User: A loop tryptophan marks the site where this nanobody is modelled on its target, a thioredoxin-like protein.

Target: MKYKFLFALLLACTAFVANAQDMANFKLYSPTENAEEGLKKAIAQAKAEKKHVFVQIGGNWCVWCARFNDYATTDTQIDSLVKANYVVYHLNYSKENKNEKILAKYGYPQRFGFPVFLVLDAAGNRLHTQDSGLLEAGKGYDKNKVMTFFTNWAPQALDGEQYKKW

Starting nanobody: EVQLVESGGGLVQPGGSLRLSCAASGFFFDDDRLSWVRQAPGKGLEWVATIYESGDFTDYVDSVKGRFTISRDNAKKSLYLQMNSLRAEDTAVYYCAKLRGGGLLFESRGQGTLVTVSS

This is the structural model for those sequences.
Amino acid sequence: MKYKFLFALLLACTAFVANAQDMANFKLYSPTENAEEGLKKAIAQAKAEKKHVFVQIGGNWCVWCARFNDYATTDTQIDSLVKANYVVYHLNYSKENKNEKILAKYGYPQRFGFPVFLVLDAAGNRLHTQDSGLLEAGKGYDKNKVMTFFTNWAPQALDGEQYKKW
Amino acid sequence: EVQLVESGGGLVQPGGSLRLSCAASGFFFDDDRLSWVRQAPGKGLEWVATIYESGDFTDYVDSVKGRFTISRDNAKKSLYLQMNSLRAEDTAVYYCAKLRGGGLLFESRGQGTLVTVSS
């Protein structure tokens, strides 16, 4: 008499979503940093590494900024995609420093709310402004939309060589 | 379903004060920034004030700075607008709003509460 044992190993993937209680220790942004100098350094690094610049505009007050940062740095596929193609710069917007001049230079991205994202090329030209609300799912982010965003604005996506057979 | 219910409007003389309240339900109140907007008779919508998630970051239109204070009580899921030194030009229907981005595109707003500032 044969007994069928189906041992299903259920791998429970629990998604960790930053919540308001974690905000006391969220210190990713610097209200006192000179953002023009910080962004200049990020652009220079992007040029040296043949990457784009991913600018995250927000502040230490911002629950959705904390959620995005946690999501993008703990998901292995997103983290790898970002590190391979982008230099990340966190541009502060807060009661202490709203960075009005640099935000005006880049087309008033704060009009989309926070977080809001810029993609710059290695010369510092703005390639894209991304409303992060369009990437949301529930209290977090949609993986396919986030992966698509980073893939479509990576340097390879704008390399004309790959479009020769289109 | 998102619900926002404003109260506390009324008739007040110039220089007077009012406190508006907004009771909220149906969304993650603690996680979102919230705003007051107003519509004066015969005019378009004007953004008045925003309070961010933490409650210690607030922003105001220039015409109300120093006179109006936005606040929130996350335990009560309530938003407030303390209006002091009221002027005739503050006469409007005031709305509690959950805005999309920085614009005046509402995800949600209440029915409004009328504030009349008149001698």

How do they meet?

Expert: That tryptophan, target Trp61, lies against Tyr52, Glu53 and Phe57 in the binder's CDR2 loop, while binder aspartates pair with target Arg67, Lys95, Lys98 and Lys139. Numbering runs sequentially along each chain, with no antibody scheme. Every structure and outcome here is computed rather than measured. The starting design is our baseline until a variant beats it.

User: True or false: E53Q, in CDR2, boosts affinity.

Expert: False; predicted affinity goes down. Binder Glu53 rests against target Trp61 and Val63, whereas the glutamine variant cannot be placed with confidence. The side chains are similar in size, which suggests that the carboxylate matters.

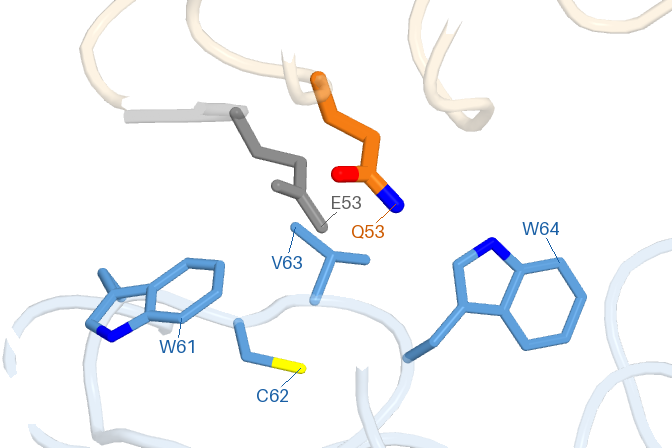
E53Q beside target Trp61, Cys62, Val63 and Trp64, with the old side chain gray, the new one orange and target residues blue. Throughout, dashed lines are the polar contacts of just the one model drawn; the description keeps to bonds found in a majority of the models.

User: With E107V, in CDR3, does the binder become less sticky?

Expert: No, it is predicted to be about equally sticky. Neither side chain keeps contact with the target. Binder Asp32 gains a hydrogen bond to target Trp64, without evident benefit.

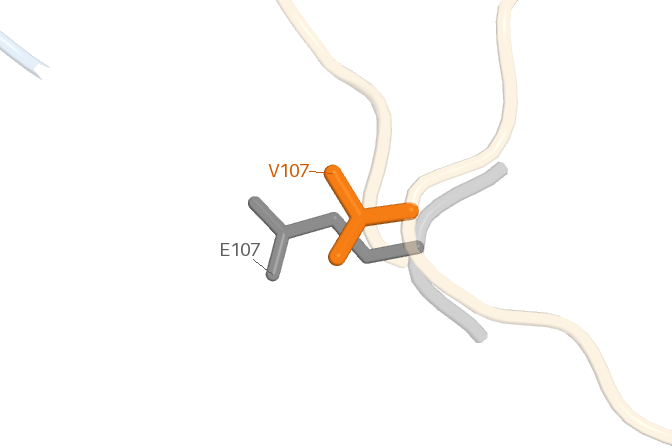
E107V, with no target residue close enough to draw.

User: Does Y52N, in CDR2, gain or lose affinity?

Expert: It loses predicted affinity. Binder Tyr52 leans on target Trp61, and with asparagine no reliable pose emerges. A small amide probably cannot replace the ring's broad packing surface.

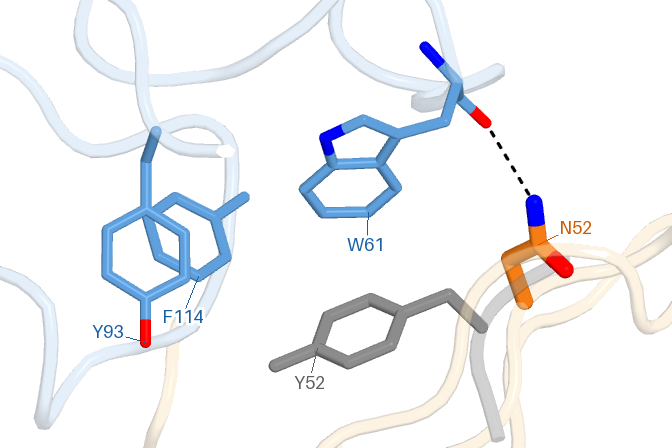
Y52N with target Trp61, Tyr93 and Phe114.

User: How does binding shift, if at all, with L104M in CDR3?

Expert: Computed binding hardly shifts. Neither leucine nor methionine steadily touches the target, so the starting design remains the baseline.

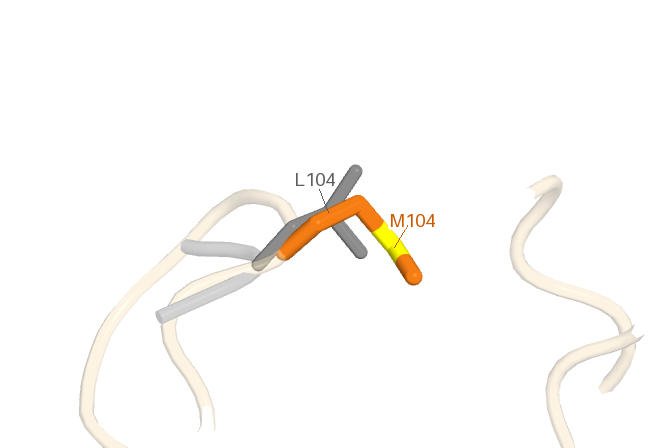
L104M, with no target residue in drawing range.

User: True or false: D56W, in CDR2, raises affinity.

Expert: False; modelled affinity falls. Binder Asp56 holds target Lys95 through a salt bridge and a backbone hydrogen bond, while the variant has no dependable placement. Losing the charge, adding bulk or both could be responsible.

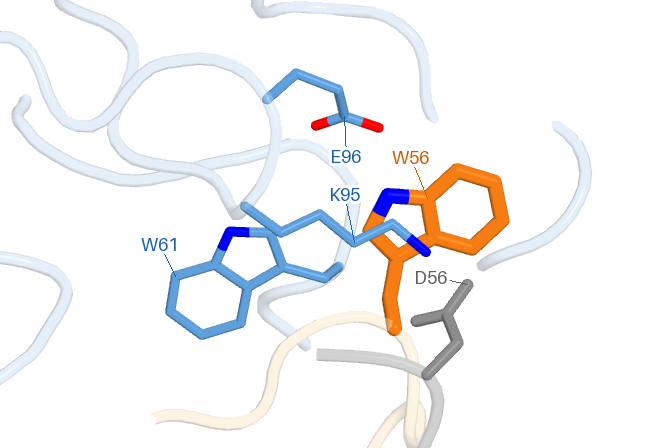
D56W laid onto the earlier design's pose, with target Trp61, Lys95 and Glu96.

User: Does F57L, next door, make the binder less sticky?

Expert: No, it is predicted to become stickier, and this variant becomes the baseline. Leucine keeps phenylalanine's packing against target Trp61, Tyr93, Ser94 and Lys95, but not Lys98. The backbone of binder Thr58 now hydrogen-bonds to that Lys98, and binder Asp59 to target Tyr93, although binder Asp31 stops packing against target Arg67. The smaller side chain may let its neighbours settle closer.

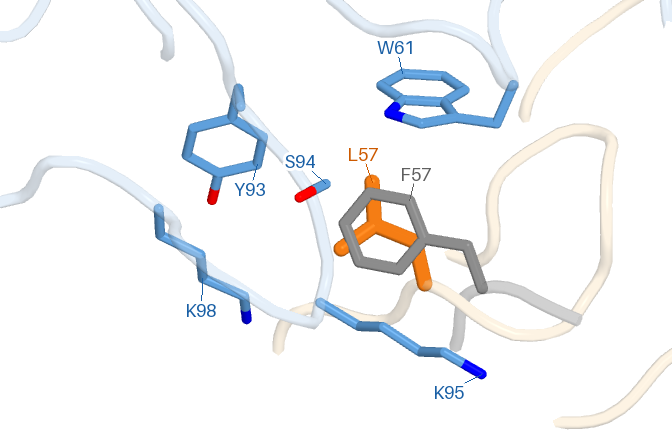
F57L among target Trp61, Tyr93, Ser94, Lys95 and Lys98.

User: Tell me whether L105N, in CDR3, gains or loses affinity.

Expert: It gains a great deal of predicted affinity and joins F57L in the baseline. Neither residue makes lasting contact with the target, so the contacts don't explain this. An effect on the loop's shape is one possibility.

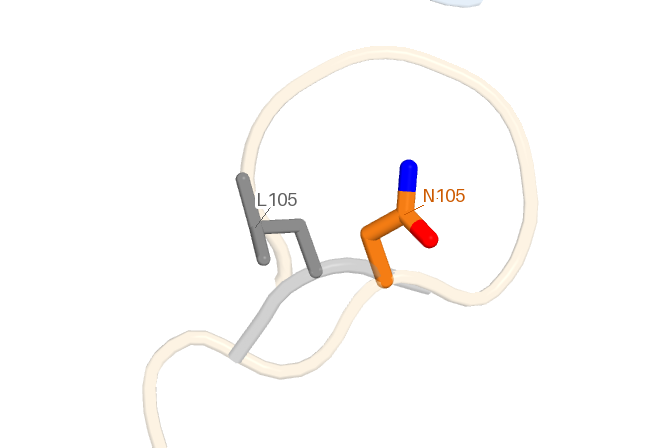
L105N, with no target residue near enough to show.

User: On this baseline, how does binding shift with L104M?

Expert: It stays about level in the prediction. Binder position 104 still has no steady partner on the target with either side chain.

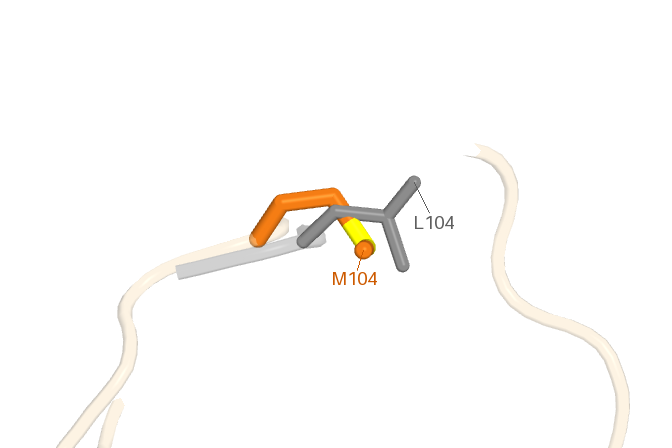
L104M, without any target residue in range.

User: True or false: E53Q boosts affinity on this baseline.

Expert: False; predicted affinity drops sharply. Binder Glu53 here packs against target Trp61 and Val63 and hydrogen-bonds to the Val63 backbone. Glutamine only grazes Trp61 and Trp64. Val63 lies at the start of a helix, where free backbone NH groups plausibly favor a negative charge.

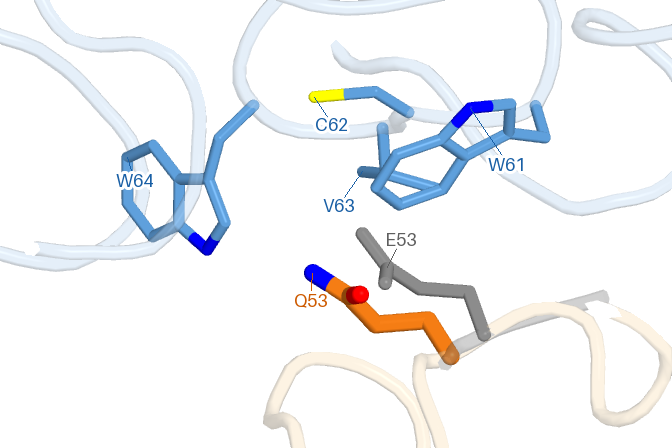
E53Q near target Trp61, Cys62, Val63 and Trp64.

User: Is the binder less sticky with G101W, in CDR3?

Expert: Yes, it is predicted to be far less sticky. Binder Gly101 just brushes target Arg111, Phe112 and Asp131, and tryptophan leaves the pose uncertain. There may be no room for the ring, or the loop may need glycine's flexibility.

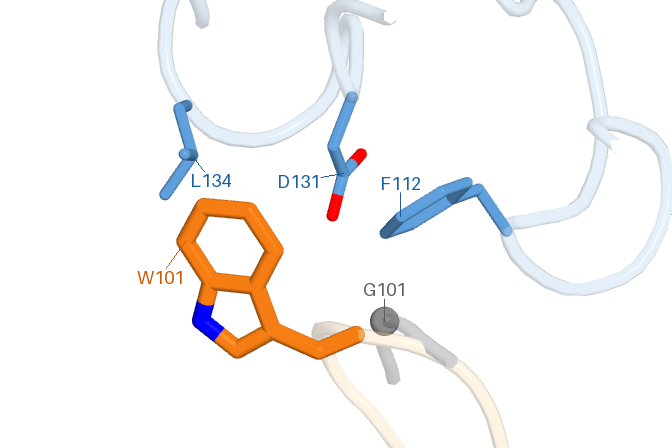
G101W with target Phe112, Asp131 and Leu134.

User: Does the reverse swap L57F gain or lose affinity?

Expert: It loses heavily in the prediction. Phenylalanine again packs against target Lys98, and the hydrogen bonds from binder Thr58 and Asp59 vanish. Binder Asp56 gains a salt bridge to target Lys95, and binder Gly102 a backbone hydrogen bond to target Arg111, but these apparently do not compensate.

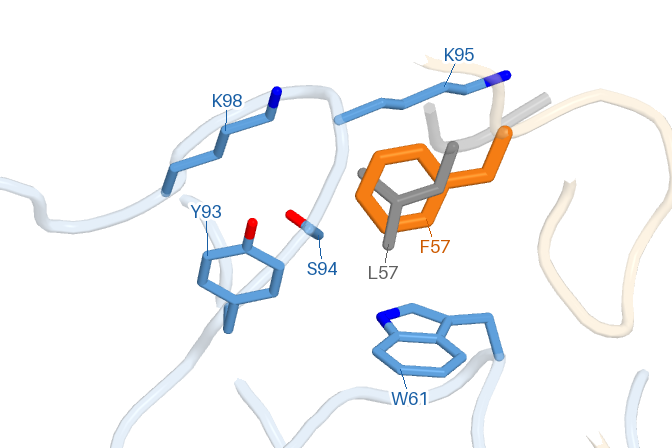
L57F among target Trp61, Tyr93, Ser94, Lys95 and Lys98.

User: Which way, if any, does binding move with L57W?

Expert: Computed binding moves far downward. Tryptophan touches the same target residues as leucine, but binder Tyr52 loses its packing with target Phe114, and binder Glu53 and Thr58 lose their hydrogen bonds. Binder Asp56 does gain a backbone bond to target Lys95. As with phenylalanine, a large ring seems to displace neighbouring contacts, so leucine stays.

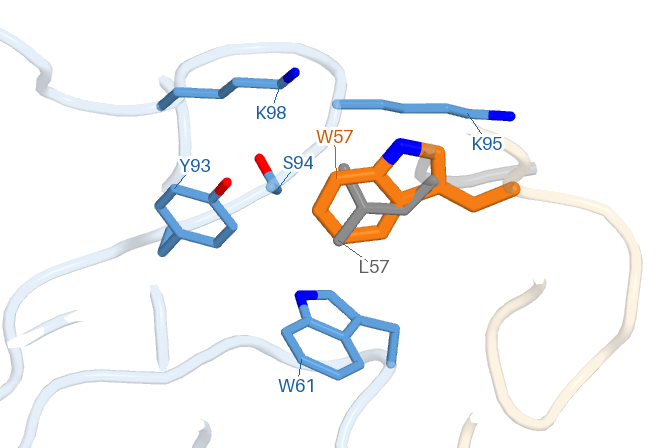
L57W beside target Trp61, Tyr93, Ser94, Lys95 and Lys98.

User: True or false: F106I, in CDR3, boosts affinity.

Expert: True, predicted affinity goes up, and the swap enters the baseline. Neither side chain steadily touches the target, so the effect is probably indirect. Binder Asp31 regains its packing against target Arg67, and the backbone of binder Gly102 bonds to target Arg111, while binder Asp32 loses a hydrogen bond to target Trp64.

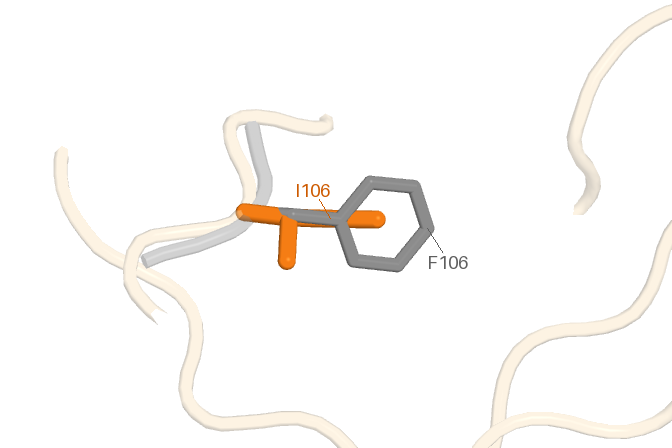
F106I, with no target residue close enough to appear.

User: With Ile106 in place, does L104M make the binder less sticky?

Expert: No, it is modelled as about equally sticky. Once more neither residue engages the target consistently, and leucine is kept.

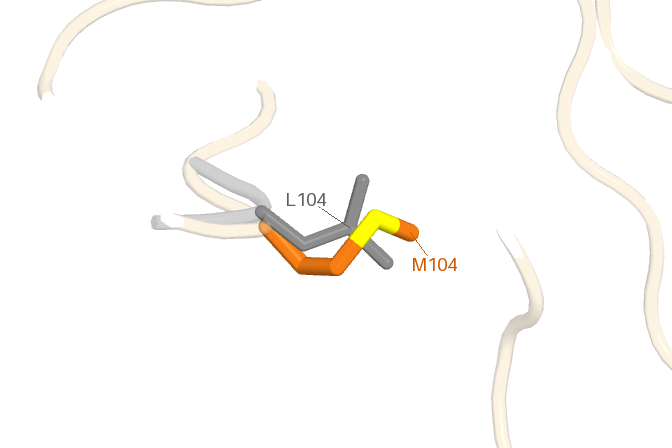
L104M, with no target residue near enough to draw.

User: Tell me whether D56Q gains or loses affinity.

Expert: It loses predicted affinity. Binder Asp56 sits against target Lys95, which glutamine scarcely reaches. Binder Asp31 also loses its packing with target Val63 and Arg67, and binder Glu53 with Val63. Together with D56W, this suggests that a short, acidic side chain suits the spot beside the lysine.

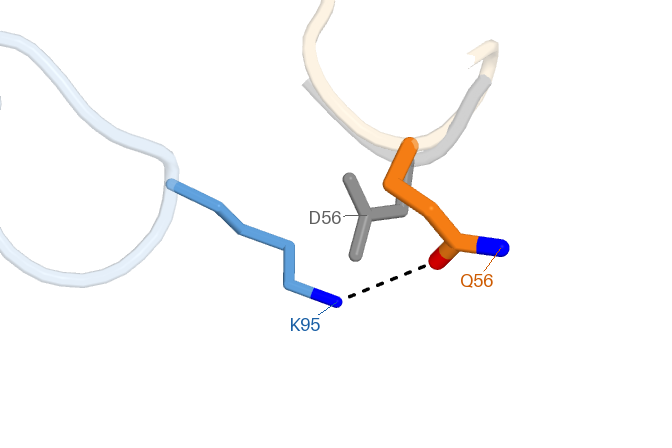
D56Q beside target Lys95.

User: How does binding shift with E53Q on the present baseline?

Expert: It shifts downward in the prediction. Glutamine again gives up glutamate's packing and its bond to the target Val63 backbone, merely skimming Trp61 and Trp64. Binder Asp32 gains a hydrogen bond to target Trp64, but binder Asp31 no longer packs against target Arg67.

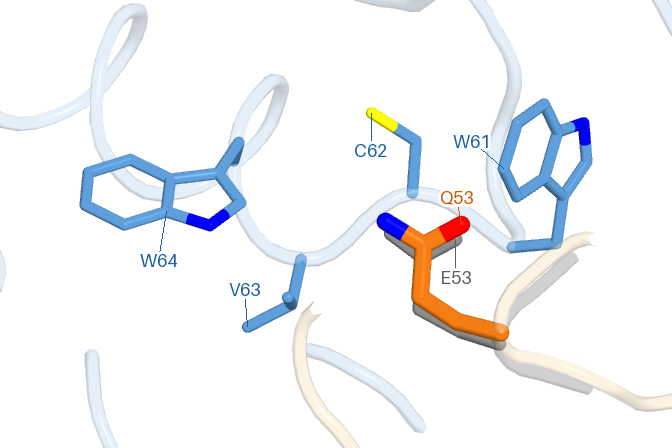
E53Q with target Trp61, Cys62, Val63 and Trp64.

User: True or false: R100K, in CDR3, raises affinity.

Expert: False; predicted affinity stays about level, and arginine remains. Binder Arg100 hydrogen-bonds to the backbone of target Gly133 and forms a salt bridge with Glu136. Lysine keeps neither contact, so they may contribute little overall.

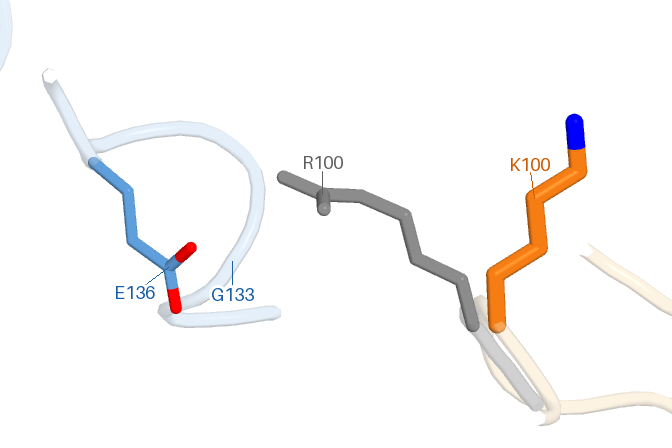
R100K near target Gly133 and Glu136.

User: Which design comes out best overall?

Expert: The one carrying F57L, L105N and F106I. It is predicted to bind far better than the start, and its interface is modelled with confidence.

Final nanobody: EVQLVESGGGLVQPGGSLRLSCAASGFFFDDDRLSWVRQAPGKGLEWVATIYESGDLTDYVDSVKGRFTISRDNAKKSLYLQMNSLRAEDTAVYYCAKLRGGGLNIESRGQGTLVTVSS

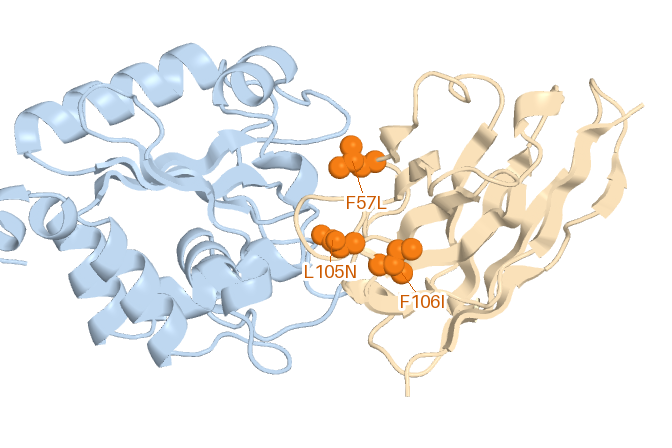
The whole final complex, with the target pale blue, the binder pale orange and the side chains changed by F57L, L105N and F106I as orange spheres.

User: What does this target want from a binder?

Expert: The predictions favor a CDR2 fitted closely around target Trp61 and the loop from Tyr93 to Lys98. On the binder, that means an aromatic Tyr52, a negatively charged Glu53 at the target Val63 backbone, a short Asp56 beside target Lys95, and a moderately sized Leu57 that appears to leave Thr58 and Asp59 free to hydrogen-bond. Binder Phe28 and Asp31 add contacts with target Lys139, and Asp31 with Arg67, though no swap tests them.

In CDR3, the predictions favor Gly101, Asn105 and Ile106, the latter two without steady target contact, and are largely indifferent to R100K, L104M and E107V. They argue against neutral amides at binder positions 52, 53 and 56, aromatic rings at 57, and tryptophan's bulk at 56 or 101.